# A helical minibinder against a PadR family regulator

The starting design is a 69-residue, three-helix minibinder that lays its second and third helices against a PadR family transcriptional regulator. All structures and outcomes here are computed, so each verdict rests on a prediction rather than an assay.

Target sequence: MTHDFLLAGLIPLHVLHHSVEGEIYGQAMLDELRHHGYRIGPGTLYPLLHRLEERGYLKAREERNGKTMRRYYRATPKGRTALEAVKPQVSELFSEVIQGDRHPPQRSRSRRRTTIGEPS

Starting design: SDEEVRRVRSEADFILREFGDLLSPRAKRALESLYDANSEILDPEDFAAFFGSFLRGLEEILEARAAAQ

Modelled complex:
């Protein structure tokens, strides 16, 4: 999609969102993000998951899957609180800028610097 | 690198300065929150690539909206 780059700022939020609803492992998250149009690889996603864990937003458990270990992630209480705090802010930004939701402008028409003609 | 991160910060600051009148206070806080989250979570190269692309797209949208006013 031509505008997929606009979604890049939402990747950590998207990861947290899916980790609140239940446990998720890295490949499943990668597949989910790609399904939603993100252009993301494991070299970005796995370090992101690790940092979210280090910062206390996620916790992980490992489960043996044959000869390999699969790492599952779930949001911590801190992660859930952070998601809920950010959601209305992101919704506002998305409505005003990305979705084109229009509110009457309340900005000042006068810019004092632009009306005086002096070097500033 | 540090240069890449500083450039992304400069782009975010530019948007807030030049198009701040088009953004509610909540939207401005959301931009700062997204900046902080991405800068702390992504490697500098990925941060510049992904969040830098987000900022350029955001600037294009705000630029078009300002021109339509």
């Amino acid at each position: 999609m031509t505008h997929d780059f606009l979604l890049a700022g939402l990747i950590p939020l998207h990861v947290l969102h899916h980790s609140v609803e239940g446990e998720i492992y890295g490949q499943a998250m990668l597949d989910e993000l790609r399904h939603h149009g993100y252009r993301i690889g494991p070299g970005t996603l796995y370090p992101l998951l690790h940092r979210l864990e280090e910062r206390g937003y996620l916790k992980a458990r490992e489960e043996r899957n044959g000869k390999t270990m699969r790492r599952y992630y779930r949001a911590t209480p801190k992660g859930r609180t952070a998601l809920e705090a950010v959601k209305p802010q992101v919704s506002e930004l998305f409505s005003e800028v990305i979705q084109g939701d229009r509110h009457p402008p309340q900005r000042s028409r006068s810019r004092r610097r632009t009306t005086i003609g002096e070097p500033s | 690198s540090d240069e890449e991160v500083r450039r992304v910060r400069s782009e975010a600051d530019f948007i807030l300065r030049e198009f701040g009148d088009l953004l509610s206070p909540r939207a401005k806080r959301a931009l700062e929150s997204l900046y902080d989250a991405n800068s702390e979570i992504l490697d500098p190269e990925d941060f510049a690539a992904f969040f830098g692309s987000f900022l350029r797209g955001l600037e294009e949208i705000l630029e078009a909206r300002a021109a339509a006013q």

Binder helix 2 runs from target Glu92, Leu93 and Gln89 toward Pro12, Leu48 and Arg55. Helix 3 covers target Thr44, Gly9, Leu6 and Val97. Each mutant is built on, and compared with, the current lead, initially the starting design. Swaps are always in the binder.

## Helix 2 and the ends of helix 3

The first mutant changes leucine 22 to phenylalanine, alanine 27 to leucine and aspartate 46 to alanine. The original residues respectively graze target Glu96, rest against Leu93 and hydrogen-bond to Thr44. The combination scores below the starting design. No reliable pose emerges, so crowding at position 27 and loss of the Thr44 bond are only possible explanations.

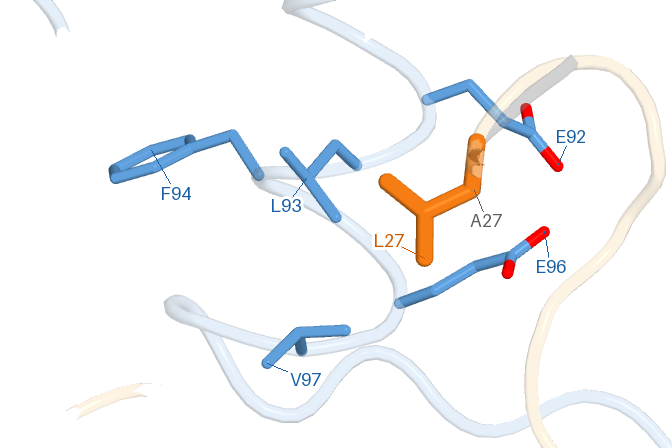
Alanine 27 to leucine, overlaid on the earlier pose near target Leu93 and Glu96, with the old side chain gray, the new orange and target residues blue. Only one of the repeated predictions is pictured each time, with dashes for its possible hydrogen bonds; the text goes by what most predictions agree on, which may be fewer bonds.

Next come alanine 30 to tryptophan, leucine 42 to glutamine and arginine 65 to leucine. Ala30 touches target Gln89, Leu42 meets target Leu48, and Arg65 bonds to the target's Glu96 backbone while touching Gly100. These swaps are computed to be unfavorable. The binder's placement is uncertain, but added bulk, a lost nonpolar contact or a lost hydrogen bond could each contribute.

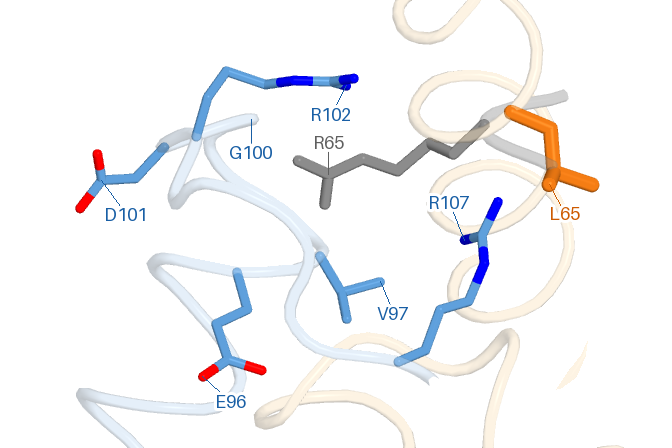
Arginine 65 to leucine, overlaid on the earlier pose near target Glu96 and Gly100.

Another mutant takes phenylalanine 50 to tyrosine, serine 53 to leucine and arginine 65 to lysine. Phe50 lies against target Ala8, Ile11 and Thr44, Ser53 brushes target Phe5, and Arg65 holds target Glu96. It scores about level with the current lead and is not kept. Leu53 gains packing against Phe5 and Lys65 preserves the backbone bond, but Tyr50 sits loosely, so gains and losses may cancel.

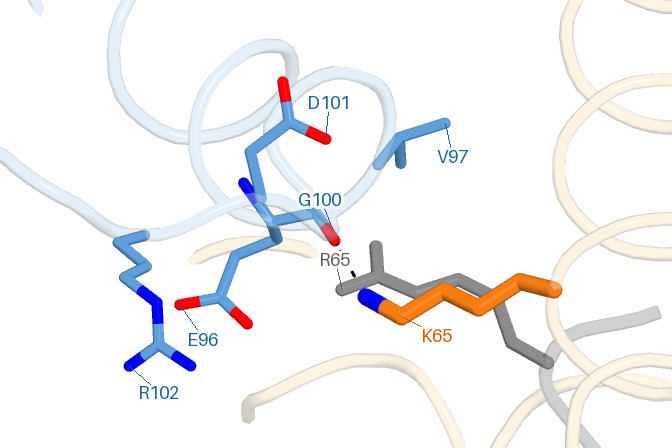
Arginine 65 to lysine, beside target Glu96, Val97 and Gly100.

Swapping arginine 26 to tyrosine, alanine 27 to histidine and leucine 62 to threonine alters residues that touch target Glu92, Leu93 and, faintly, Val97. A weaker binder is expected. The complex is too uncertain to read, though two adjacent rings may fit poorly against the target helix.

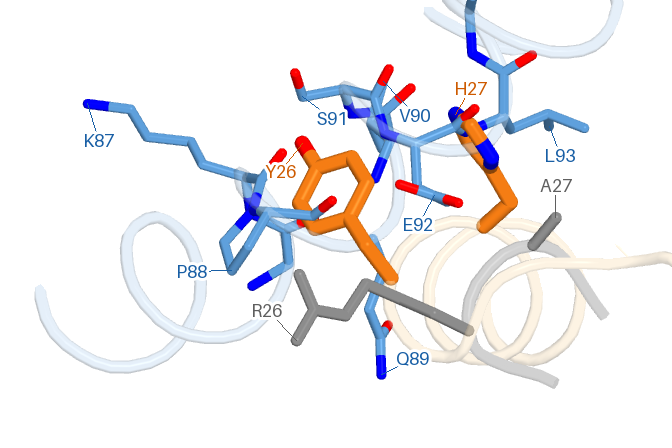
Alanine 27 to histidine and arginine 26 to tyrosine, overlaid on the earlier pose near target Gln89, Glu92 and Leu93.

The following mutant combines alanine 12 to leucine, serine 39 to arginine and arginine 65 to alanine. Only Arg65 has steady target partners, Glu96 and Gly100. The result scores below the current lead. Alanine cannot make a side-chain hydrogen bond, but without a dependable pose the other swaps remain equally suspect.

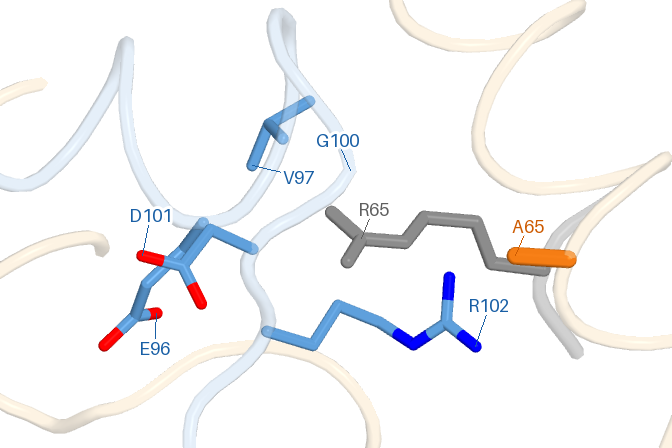
Arginine 65 to alanine, near target Glu96 and Gly100.

## Along the target helices

Serine 24 to tyrosine, isoleucine 41 to aspartate and phenylalanine 54 to tyrosine come together. Ser24 hydrogen-bonds to target Glu96, Ile41 nestles among target Leu48, Arg51 and Leu52, and Phe54 covers target Leu6 and Gly9. The set is computed to be unfavorable. No clear binding mode is predicted; placing a charge among leucines is one plausible cost.

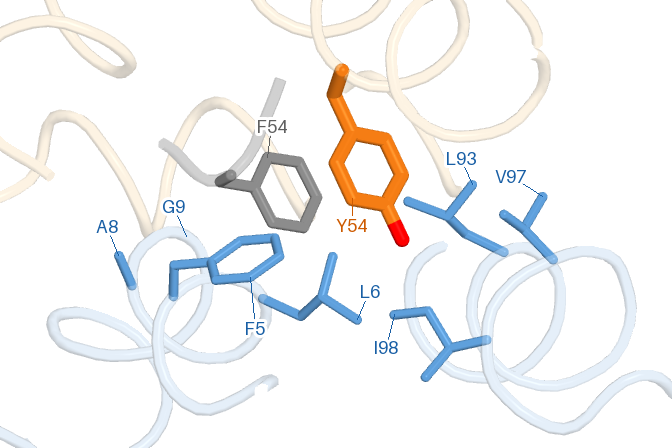
Phenylalanine 54 to tyrosine, overlaid on the earlier pose near target Leu6 and Gly9.

The next swaps are aspartate 21 to tyrosine, alanine 27 to serine and isoleucine 61 to glutamate. Asp21 skims target Arg107, Ala27 contacts target Leu93, and Ile61 lies against target Leu6 and Val97. This mutant scores far above the starting design and becomes the current lead. Ser27 keeps the packing and adds hydrogen bonds to target Glu96 and the Leu93 backbone, suggesting that a small hydroxyl suits this close approach. Glu61 touches target Phe5 and Val97, while Tyr21 has no lasting partner. The swaps' individual contributions cannot be separated.

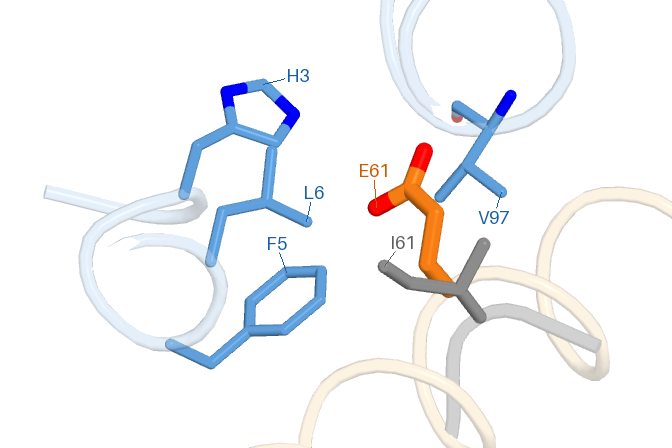
Isoleucine 61 to glutamate, among target His3, Phe5, Leu6 and Val97.

On that background, alanine 37 to leucine joins phenylalanine 50 to tyrosine and arginine 65 to lysine. Ala37 scarcely reaches target Pro12, Phe50 touches target Ile11, and Arg65 bonds to the target's Glu96 backbone. The mutant is expected to be a much stronger binder, and all three swaps are carried forward. Leu37 packs against target Pro12 and Leu13. Tyr50 contacts target Ala8, Ile11 and Thr44 and bonds to the Arg39 backbone, while Lys65 bonds to the backbones of target Glu96 and Gly100. The latter two swaps also appear in the earlier neutral mutant, which hints that Leu37 fills useful nonpolar space, although the backgrounds differ.

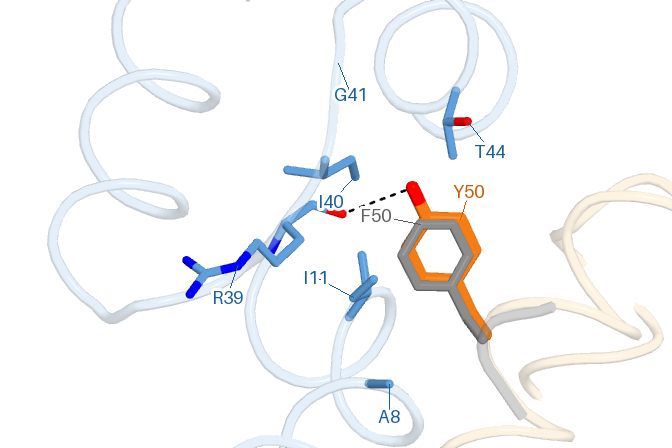
Phenylalanine 50 to tyrosine, with target Ala8, Ile11, Arg39 and Thr44.

## Around the start of helix 2

One mutant changes leucine 23 to glutamate, serine 24 to glycine and isoleucine 41 to tyrosine. The Leu23 backbone bonds to target His103, Ser24 bonds to target Glu92, Glu96 and His103, and Ile41 fills a target patch including Pro12, Leu48 and Leu52. The change is computed to be strongly unfavorable. Its pose is unreliable, but glycine removes a bonding hydroxyl, and tyrosine may overfill the patch.

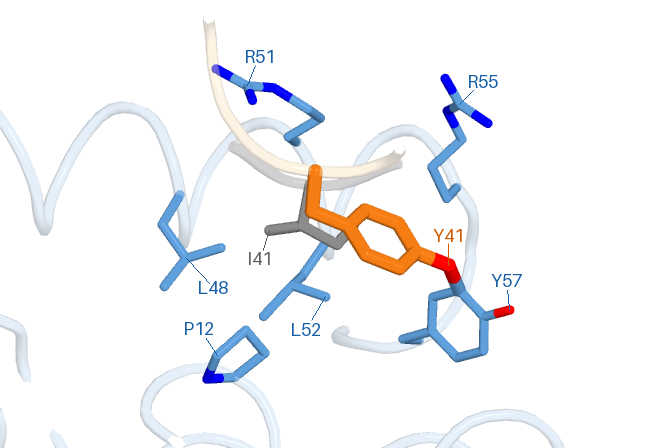
Isoleucine 41 to tyrosine, among target Leu48, Arg51, Leu52 and Tyr57.

Another takes leucine 23 to methionine, arginine 26 to lysine and arginine 56 to lysine. Leu23 has its backbone bond to target His103, Arg26 forms a salt bridge with target Glu92, and Arg56 has no stable target contact. It scores above the current lead and replaces it. Lys26 retains the bridge, Met23 only brushes target Leu93 and Glu96, and Lys56 stays off the interface. Elsewhere, Glu61 gains a salt bridge to target Arg102 and Leu62 meets target Val97, so the benefit may be indirect.

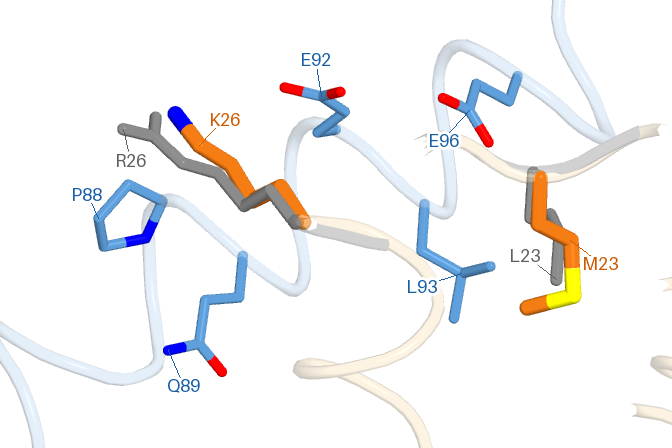
Arginine 26 to lysine and leucine 23 to methionine near target Glu92, Leu93 and Glu96, with the old binder overlaid on the new pose.

Serine 27 to tyrosine is then combined with aspartate 43 to glutamate and lysine 65 to histidine. Ser27 bonds to target Leu93 and Glu96, Asp43 grazes target Arg51, and Lys65 holds the target's Glu96 backbone. A much weaker binder is expected. Glu43 gains a salt bridge to Arg51, but Tyr27 and His65 make only packing contacts, and Ser24 loses some bonds too. Disruption of the polar network around target Glu96 probably outweighs the gain.

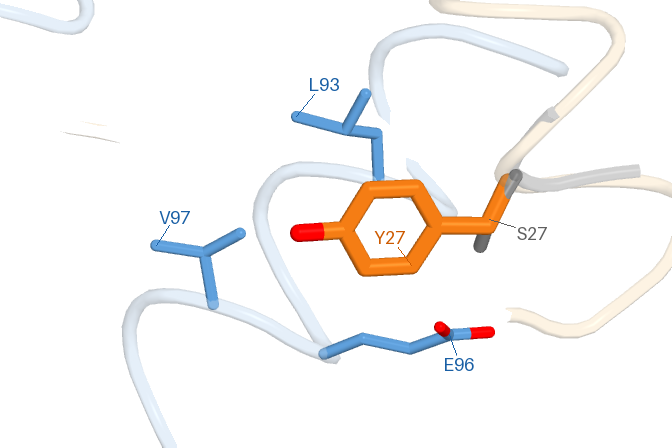
Serine 27 to tyrosine near target Leu93, Glu96 and Val97, with the old binder overlaid on the new pose.

## Helix 3 and the adjoining face of helix 2

The next mutant carries glutamate 18 to lysine, glutamate 61 to aspartate and glutamate 63 to aspartate. Only Glu61 steadily engages the target, at His3, Val97 and Arg102. This design scores below the current lead. Asp61 keeps the first two contacts but loses the Arg102 salt bridge, plausibly because it is one carbon shorter.

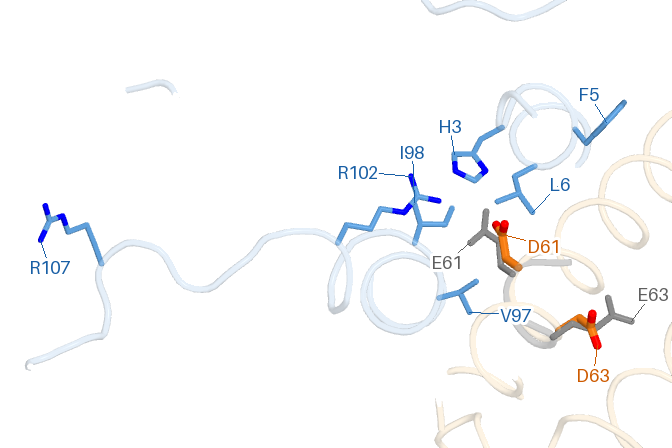
Glutamate 61 to aspartate and glutamate 63 to aspartate, with target His3, Val97 and Arg102.

Phenylalanine 14 to arginine, asparagine 38 to serine and glutamate 59 to arginine follow. Asn38 bonds to the target's Gly9 backbone and touches Pro12; the others lack steady target contacts. Together they are computed to be highly unfavorable. Ser38 hardly reaches either partner, suggesting that it is too short. Arg14 might also disturb the binder's own fold.

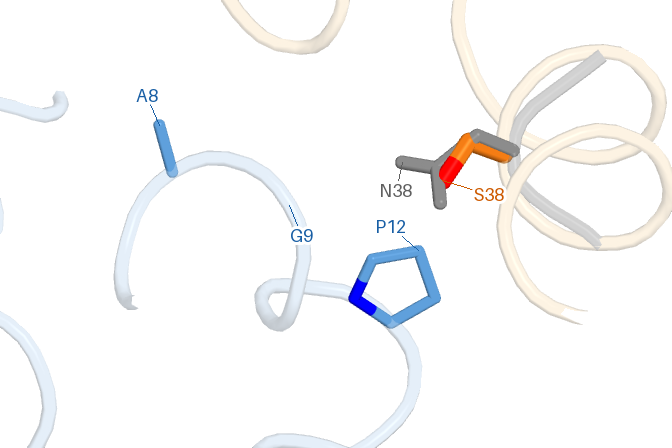
Asparagine 38 to serine, beside target Ala8, Gly9 and Pro12.

A further mutant has leucine 34 to glutamate, glutamate 61 to alanine and alanine 64 to aspartate. Leu34 sits against target Leu10 and Val90, Glu61 engages target His3, Val97 and Arg102, and Ala64 has no regular partner. It scores far below the current lead. The binder cannot be placed with confidence; burying a charge at position 34 and removing the Arg102 bridge are both possible causes.

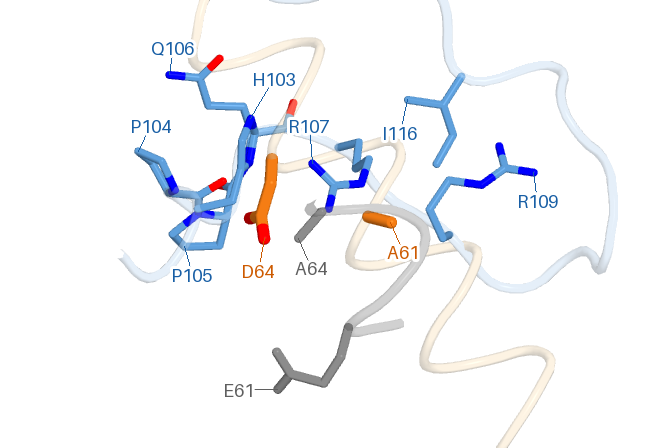
Glutamate 61 to alanine and alanine 64 to aspartate, overlaid on the earlier pose with target His103, Pro104 and Arg107.

Serine 33 to asparagine accompanies leucine 58 to isoleucine and glutamate 59 to arginine. Ser33 touches target Val86 and bonds to Gln89, Leu58 rests on target Val97, and Glu59 lies off the interface. The mutant is expected to be a weaker binder. Asn33 keeps the bond but loses Val86, Ile58 shifts to target Phe5, and Glu61 loses its salt bridge. Side-chain shape may matter here even when the chemistry is similar.

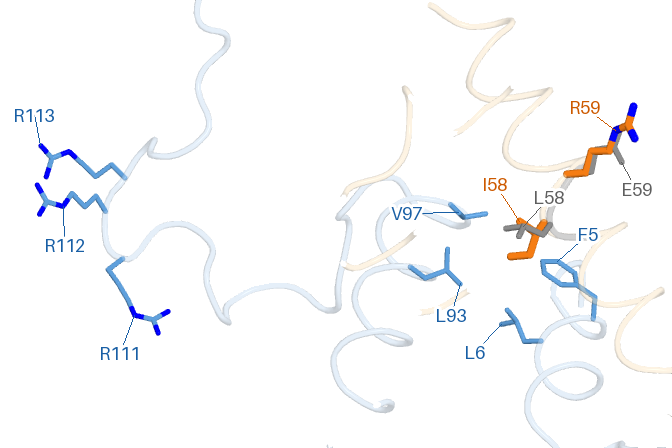
Leucine 58 to isoleucine and glutamate 59 to arginine, with target Phe5, Leu6 and Val97.

Serine 27 to phenylalanine comes with aspartate 46 to tryptophan and glutamate 63 to aspartate. Ser27 bonds to target Leu93 and Glu96, Asp46 bonds to target Thr44, and Glu63 has no steady partner. These swaps are computed to be very unfavorable. Both rings pack against the target without those hydrogen bonds, and the salt bridges from Lys26 and Glu61 disappear. Bulk seems a poor substitute for these polar contacts.

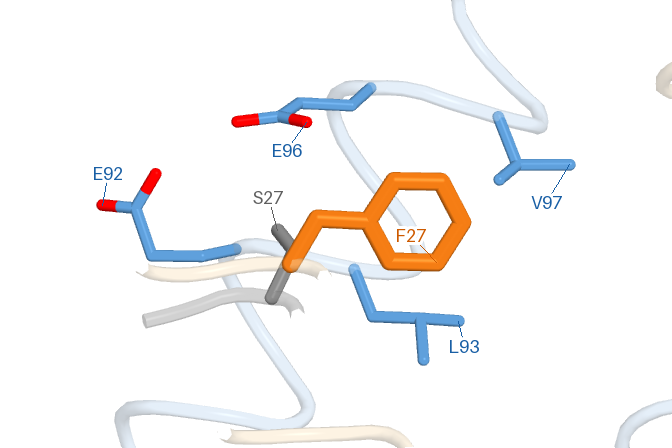
Serine 27 to phenylalanine, near target Glu92, Leu93, Glu96 and Val97.

## The interface as a whole

The best design is the lead established with Met23, Lys26 and Lys56, which also inherits Tyr21, Ser27, Leu37, Tyr50, Glu61 and Lys65. It scores far above the starting design, and its interface is confidently predicted.

Final design: SDEEVRRVRSEADFILREFGYLMSPKSKRALESLYDLNSEILDPEDFAAYFGSFLKGLEEELEAKAAAQ

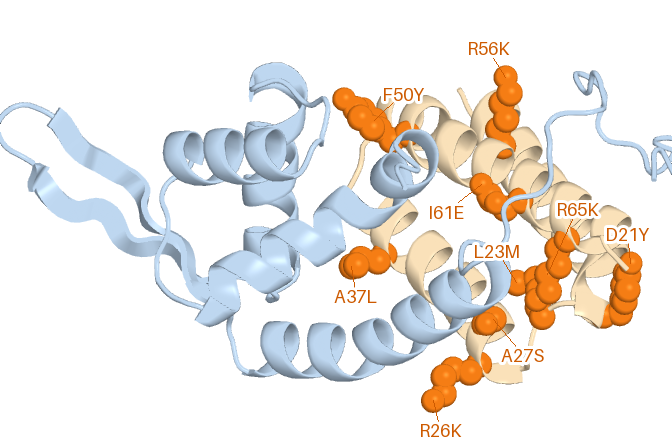
The final complex, with the target pale blue, the binder pale orange and side chains that differ from the start as orange spheres.

The predictions favor a nonpolar center on the binder: Leu34 against target Leu10 and Val90, Leu37 against target Pro12 and Leu13, and Ile41 against target Leu48 and Leu52. Aromatic rings at positions 50 and 54 cover the target helix around Ala8 and Gly9, and leucines at 58 and 62 meet target Val97.

Around this center, they favor polar side chains of suitable reach. Serines at 24 and 27 and lysine at 65 bond to target Glu96, a positive charge at 26 pairs with target Glu92, and glutamate at 61 reaches target Arg102. Ser33, Asn38, Glu40 and Asp46 engage target Gln89, Gly9, Arg55 and Thr44, respectively.

Because every mutant carries several swaps, advice on single positions is an inference. With that caveat, the predictions favor avoiding bulky residues at 27 and 30, negative charges at 34 and 41, and shorter side chains at 38 and 61.